Designing a minibinder against an AhpC/TSA family protein from Flavobacteriales

Target sequence: MMKGFHIYLILISVCLACTNQAPENISVKNYPITDTIPIYDFEDLEPLLYTNSDTTYMVNFWAMWCAPCVKELPYFVEYAKSNRNQKTKVIYISLDFPKDIDSKIKPFLKRKNITSKVILLDDPDSNYWIDEIDPNWSGAIPFTIVFNKEKREYFERSFESLQDLENTIHKHFNTN

Starting binder sequence: QKMTLEDFLAVLEDAVEKTPGKLGGLLASMLASLKKYKKNNDDDDDDDDDFEFFKNLSQEEFEEKQEQLEEMIQ

This is the structural model for those sequences.
């Protein structure tokens, strides 16, 4: 009768562990969402501009502050959805400001139905990385690189329609 | 002193003129977009569905954009 007294004190503490200790103030913080926009410098970005694959990649350099970039985005979205273009992957390289990622860029991408990969390029040596990507590039955007393991084309212009985009790409690349 | 759209346009025009190399080309894309936005605002045209980056920015937001532009140019 006297030896079991110390064991029952442990059982009482287990019931107290069932109290929910949920944080009260979690609503005041902006945490990264699972679909983050990675911030790359040029060293991190450069390998993504080359492939050993038969897949055709379309790398589009754009920003929200670039009117012709914004105007053409729906054409890339529709292009990526089309059954005619299933061997193509689109990657968007944003030249927007890093401080704008959560407050402006992510809401914009949602409104525009952009579900392809988006990377923000933040590299202060712009004269270097623009020239390194293409010596013929003036630095103006929109700018699109289209490539696979065998071919590479550069387009320093906006596309005027989905048909303009399709005709331009299909002239040089087999995307089906 | 508070910064207006016209003040930011002048800052960006000066930056494009004075920035050598391909960064100048990138800044020229921003300038062209700002000029298009300003022209469309003045003409009351039906193009506001495409481009909203400069729309309804406060003077403080233009000051922030100037600071971000200066960081880019360094």
């Amino acid at each position: 009768m006297m030896k079991g007294f110390h064991i029952y004190l442990i059982l009482i503490s287990v019931c107290l562990a069932c109290t929910n200790q949920a944080p009260e103030n979690i609503s005041v913080k902006n945490y990264p969402i699972t679909d983050t926009i990675p911030i790359y410098d040029f060293e991190d970005l450069e390998p993504l501009l080359y492939t050993n694959s038969d897949t055709t990649y379309m790398v589009n350099f754009w920003a929200m502050w670039c009117a012709p970039c914004v105007k053409e985005l729906p054409y890339f979205v529709e292009y990526a959805k089309s059954n005619r273009n299933q061997k193509t992957k689109v990657i968007y390289i944003s030249l927007d400001f890093p401080k704008d990622i959560d407050s402006k860029i992510k809401p914009f991408l949602k409104r525009k139905n952009i579900t392809s990969k988006v990377i923000l390029l933040d590299d202060p040596d712009s004269n270097y990385w623009i020239d390194e990507i293409d010596p013929n590039w003036s630095g103006a955007i929109p700018f699109t690189i289209v490539f696979n393991k065998e071919k590479r084309e550069y387009f320093e212009r906006s596309f005027e329609s989905l048909q303009d985009l399709e005709n331009t790409i299909h002239k040089h690349f087999n995307t089906n | 002193q508070k910064m207006t759209l016209e003040d930011f346009l002048a800052v960006l025009e000066d930056a494009v003129e004075k920035t050598p190399g391909k960064l100048g080309g990138l800044l020229a894309s921003m300038l062209a977009s700002l000029k298009k936005y300003k022209k469309n605002n003045d003409d009351d045209d039906d193009d506001d569905d495409d481009f909203e980056f400069f729309k309804n920015l406060s003077q403080e937001e233009f000051e922030e954009k100037q600071e971000q532009l200066e960081e880019m140019i360094q």

Every structure and every effect on binding described here was computed, not measured.

1. The first candidate carried K22E, in binder helix 2, and ranked far lower than its parent, the starting design. The lysine had rested against target I130, D131, W137 and S138, forming a salt bridge with D131 and hydrogen bonds to the backbone of D134, P135 and W137. With glutamate, the binder took a different pose in which these contacts were gone and E22 lay near the like charge of target D122. A site lined with a carboxylate and backbone carbonyls probably needs a positive hydrogen-bond donor, which glutamate is not. The parent was kept.

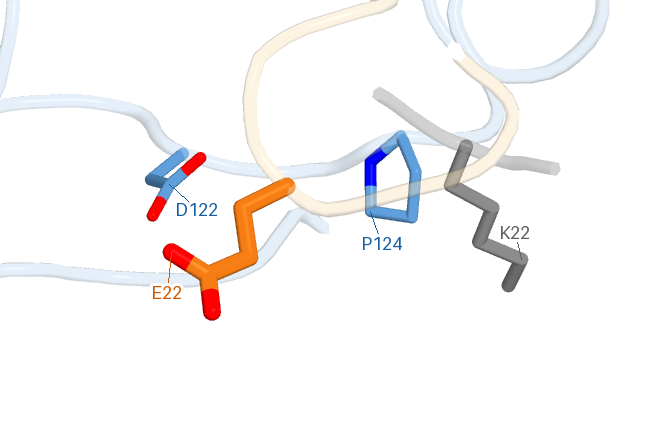
K22E, with the old binder laid onto the new pose, showing the old side chain in gray, the new one in orange and target D122 and P124 in blue. These views use one predicted model apiece and draw its polar contacts as dashes; the discussion ignores those that don't recur across predictions.

2. With L23G+F51G+F53D, the modelled interaction got much weaker, and the parent stayed. Binder position 23 kept its backbone hydrogen bond to target N127 but no longer leaned on S126. In the binder's loop, F51 had covered target W65, C66, A67 and V70, whereas glycine only grazed M64. In helix 3, F53 had lain against target M64 and W65, and aspartate found no lasting partner. Loss of hydrophobic packing is the likely cause, although this candidate could not show which replacement mattered most.

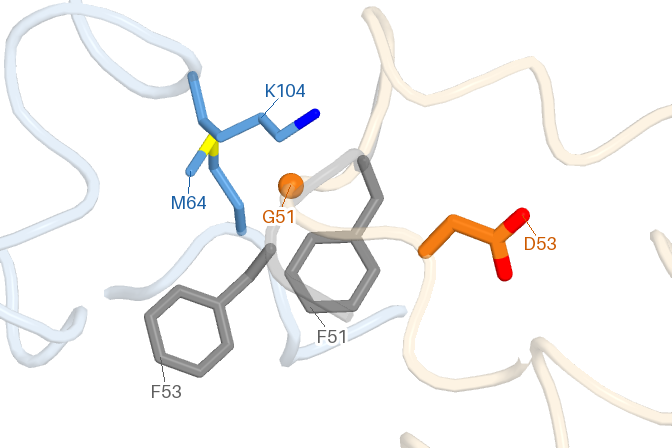
F51G and F53D near target M64 and K104, with the old binder superimposed on the new pose.

3. L26M, in helix 2, ranked about level with the parent and was not adopted. Like leucine, methionine touched target W65 and L95, but it reached W129 in place of I141. Binder S33 also gained a hydrogen bond to the backbone of target W65. This hydrophobic patch appears to accept a flexible side chain of similar volume without rewarding it.

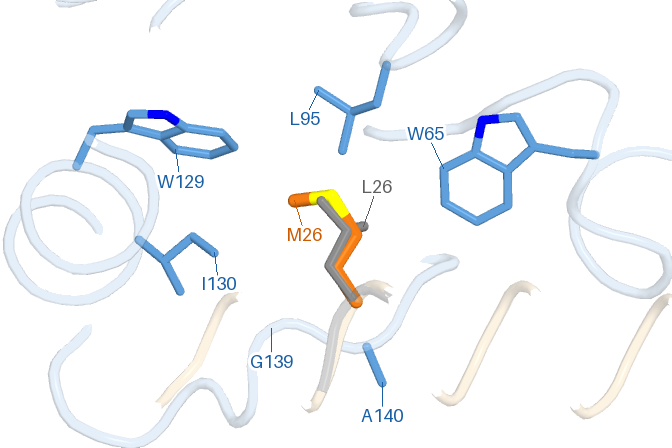
L26M among target W65, L95, W129 and I130, with the old binder overlaid on the new pose.

4. L26F, at the same position, came out far behind in the prediction, so leucine remained. The ring still met target W65 and L95 but not I141. Elsewhere, binder K22 lost its packing against target D131 and its hydrogen bond to the D134 backbone, and binder S33 no longer packed against target A67. Since methionine had been tolerated, the difficulty was probably shape: a broad, rigid ring may keep helix 2 from seating closely.

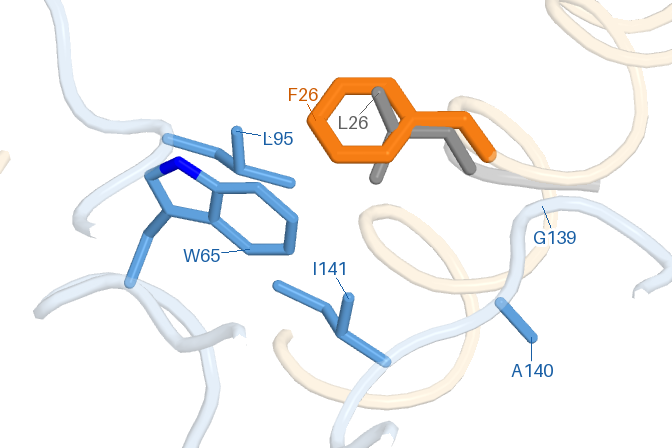
L26F beside target W65, L95, G139, A140 and I141.

5. Q66R, in helix 4, ranked higher and became the new parent. Neither glutamine nor arginine made a persistent contact with the target. The neighbouring binder residue K65, however, now lay against target F97 and was no longer close to the like charge of target K104. The benefit may therefore have been indirect, through a small adjustment of helix 4, since the contacts of position 66 itself do not explain it.

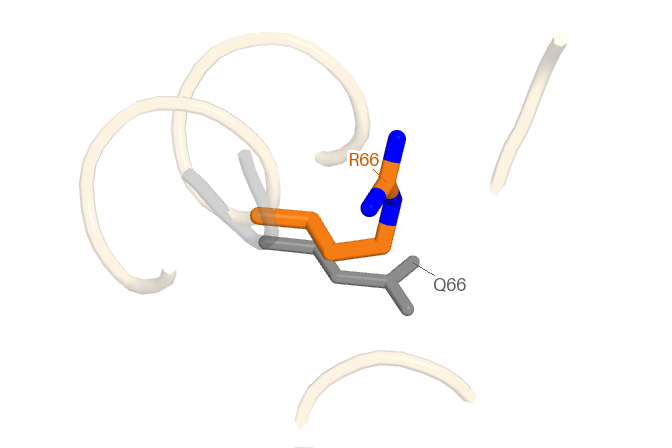
Q66R, with no target residue close enough to be drawn.

6. The loop replacement D49E left the modelled interaction essentially unchanged and was not carried forward. Neither side chain engaged the target steadily. Adding a methylene group while keeping the charge would be expected to matter little at such a position.

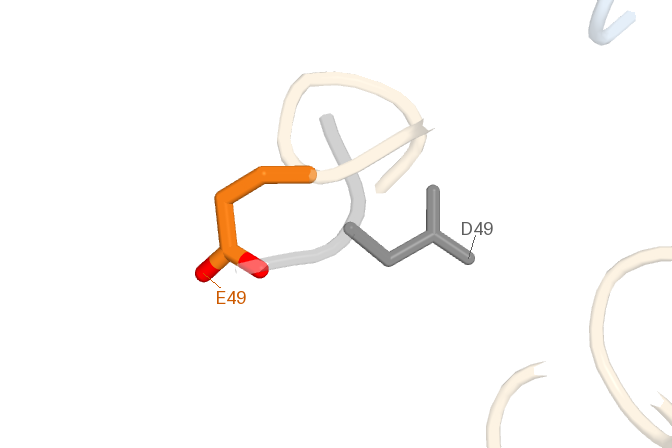
D49E, with no target residue within drawing range.

7. The candidate with L23T+S33M+Q68Y ranked far below the parent and was dropped. Locally, each replacement added contacts: T23 formed hydrogen bonds with target S126 and N127, M33 spread over target W65 through P68, and Y68 reached beyond target F97 to P98 and D122. But position 33 gave up its hydrogen bond to the backbone of target A67. Binder L26 also lost target I141 and a backbone hydrogen bond with G139, and binder F51 came off target W65. The larger side chains may have disturbed the existing fit, though no single replacement can be blamed. Added contacts did not guarantee a better prediction.

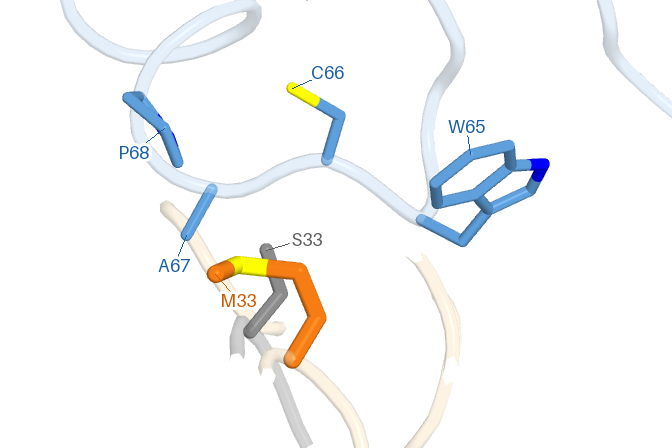
S33M next to target W65, C66, A67 and P68.

8. K22E, now made on the parent carrying Q66R, weakened the modelled interaction and was not kept. This time E22 stayed at the lysine's site, retaining the backbone hydrogen bond to target N127 and contact with I130 and S138. The salt bridge with target D131, however, became a pairing of like charges, and the hydrogen bonds to the backbone of D134, P135 and W137 disappeared. Glutamate thus fell behind on both parents, which supports the inference that this site needs the charge and hydrogen bonding of lysine's amino group.

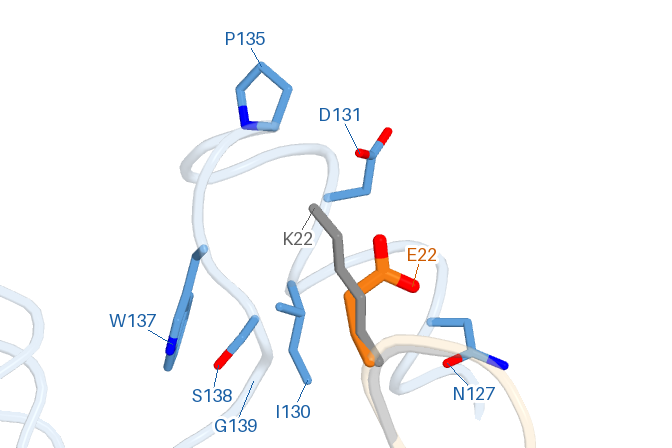
K22E with target N127, I130, D131, P135, W137 and S138.

9. F51G on its own ranked about the same as the parent, which was retained. Removing the ring ended its contacts with target W65, C66 and A67. New ones may have compensated: binder D50 settled against target A67, binder D49 formed a salt bridge with target K112, and binder M30 met target F97. Although the parents differed by Q66R, this suggests that the large loss in candidate 2 owed more to L23G, F53D or the combination than to F51G alone.

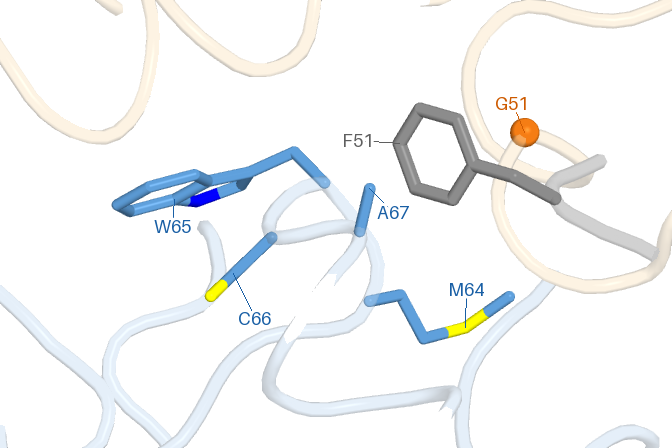
F51G alongside target M64, W65, C66 and A67.

10. S33D+E52A+F53M fell far behind the parent in the prediction and was set aside. D33 touched target P68 but lacked serine's hydrogen bond to the A67 backbone. In helix 3, A52 met target F108 at the cost of glutamate's salt bridge with R111. M53 kept target M64 and W65 but exchanged F97 for the charged D100 and K104. Binder K22 and L26 also lost hydrogen bonds to the target backbone, at D134 and G139 respectively. Trading specific polar pairings for looser packing plausibly did the damage, but the replacements were not tested separately.

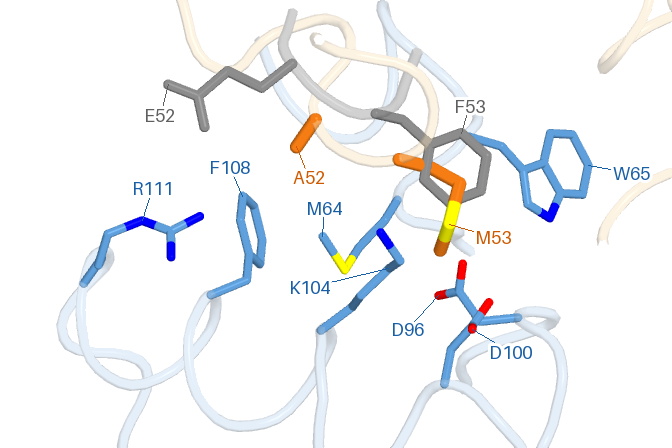
F53M and E52A with target M64, W65, D100, K104, F108 and R111.

11. With F54W+K65L+Q68E, the modelled interaction got stronger, and this candidate became the parent. In helix 3, F54 had only brushed target W65, whereas tryptophan packed against it and formed a hydrogen bond to its backbone, as an indole NH can and a phenyl ring cannot. In helix 4, binder L65 gave up lysine's salt bridge with target D100 but kept a nonpolar contact with F97. Binder E68 also stayed on F97 and reached target K99. Elsewhere, binder E61 paired with target K104 and binder D50 met target K71, while binder K22 and S33 each lost some contact. A more negative helix 4 may suit the nearby target lysines, but the credit belongs to the set as a whole.

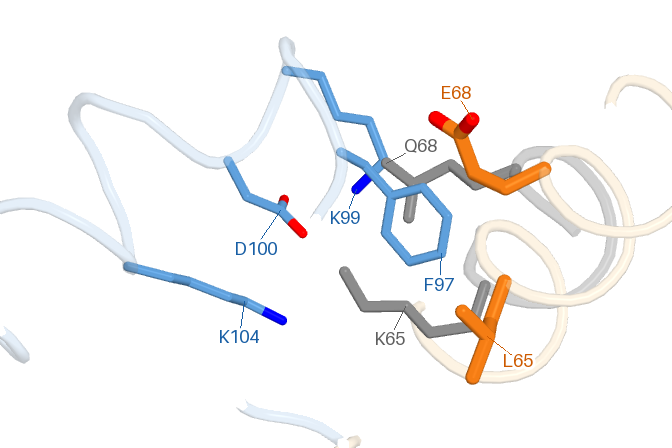
Q68E and K65L near target F97, K99, D100 and K104.

12. V11W+L34A+E63G made no appreciable difference to the ranking, and the parent stood. These positions, in helices 1, 2 and 4 respectively, had no stable contact with the target before or after. Binder S29 newly touched target A140, and binder L69 touched target F97, without evident benefit. Even large changes in side-chain size seemed to be tolerated at these sites, although that says little about the stability of the binder's own fold.

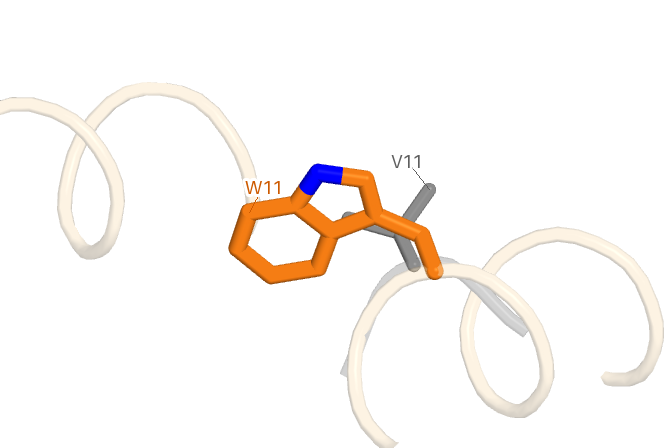
V11W, with no target residue near enough to appear.

13. The candidate carrying K36E+F51L+Q59D came out roughly even with the parent and was not taken forward. E36, in helix 2, made only glancing contact with target A67, and position 59, in helix 4, remained off the interface. Leucine at 51 rested on target A67 as phenylalanine had. Binder K22 regained its hydrogen bond to the target D134 backbone, and binder S33 its contact with target C66. The result agreed with the earlier sign that position 51 did not need a ring.

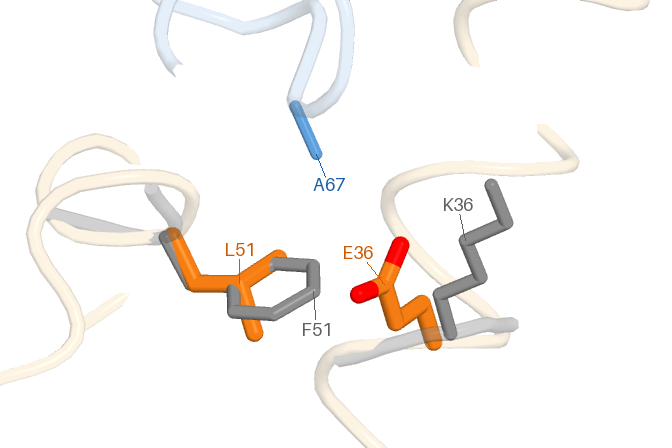
F51L and K36E beside target A67.

14. G24A+L26I+F51L ranked alongside the parent and did not displace it. A24, in helix 2, found no regular target partner, and L51 only skimmed target A67. I26 kept target W65, exchanged L95 and I141 for W129 and I130, and made a backbone hydrogen bond with G139. As with methionine, a nonaromatic side chain of about leucine's size apparently found an alternative fit in this patch.

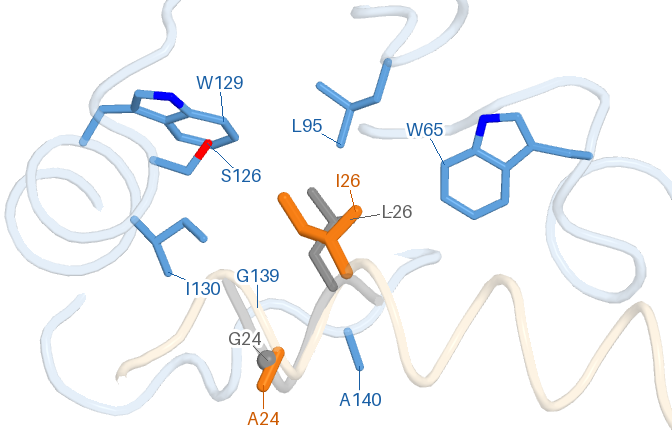
L26I and G24A with target W65, L95, W129, I130 and G139, the old binder laid onto the new pose.

15. Q59D alone left the modelled interaction about as strong as before, and the parent was kept. Neither residue held a contact with the target, so the added negative charge presumably lay too far from the target's lysines to matter.

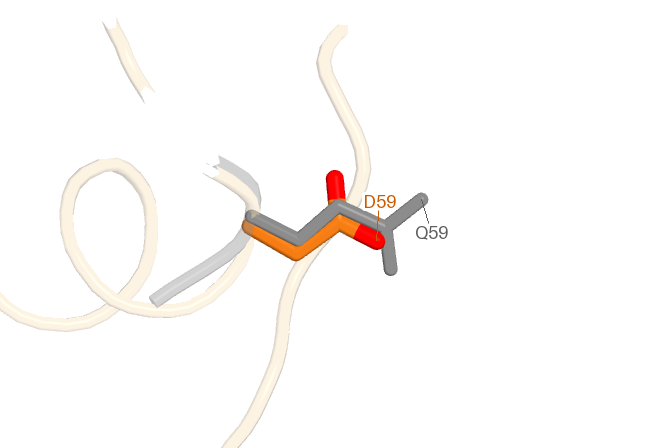
Q59D, with no target residue close enough to be shown.

The best design overall was candidate 11, which carried F54W+K65L+Q66R+Q68E relative to the start. It ranked far higher than the starting design, and its interface was predicted with confidence.

Final binder sequence: QKMTLEDFLAVLEDAVEKTPGKLGGLLASMLASLKKYKKNNDDDDDDDDDFEFWKNLSQEEFEELREELEEMIQ

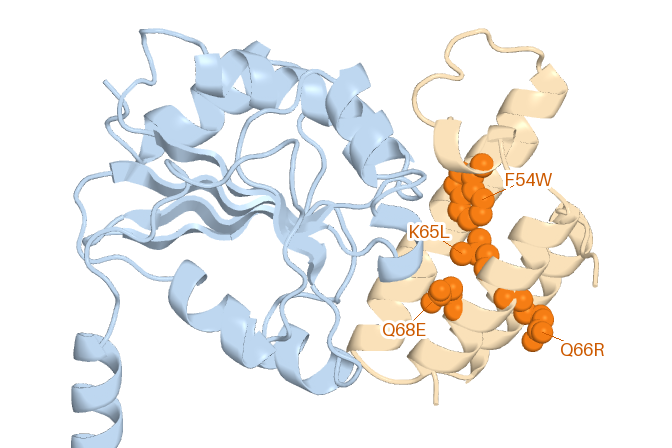
The whole final complex, with the target in pale blue, the binder in pale orange and the side chains that differ from the start as orange spheres.

Against this target, the predictions favored a binder anchored by helix 2. Position 22 called for lysine, which paired with target D131 and donated hydrogen bonds to the adjoining loop backbone. Position 26 suited a medium-sized hydrophobic side chain against target W65: leucine, with methionine or isoleucine tolerated. Binder L23 rested on target S126, while the small S29 and S33 formed hydrogen bonds to the target backbone at I141 and A67.

The favored design also surrounded target W65 with binder M30, F53 and W54, and covered target F97 with binder L65 and E68. Its glutamates at 52, 61 and 64 formed salt bridges with target R111, K104 and K99, respectively. Binder R66 helped in the prediction without a steady contact, whereas position 51 and the other noncontacting positions tried were permissive.

The predictions argued most directly against glutamate at binder position 22 and phenylalanine at 26. They also disfavored every combination that altered L23, S33 or F53, although none of those positions was tested alone.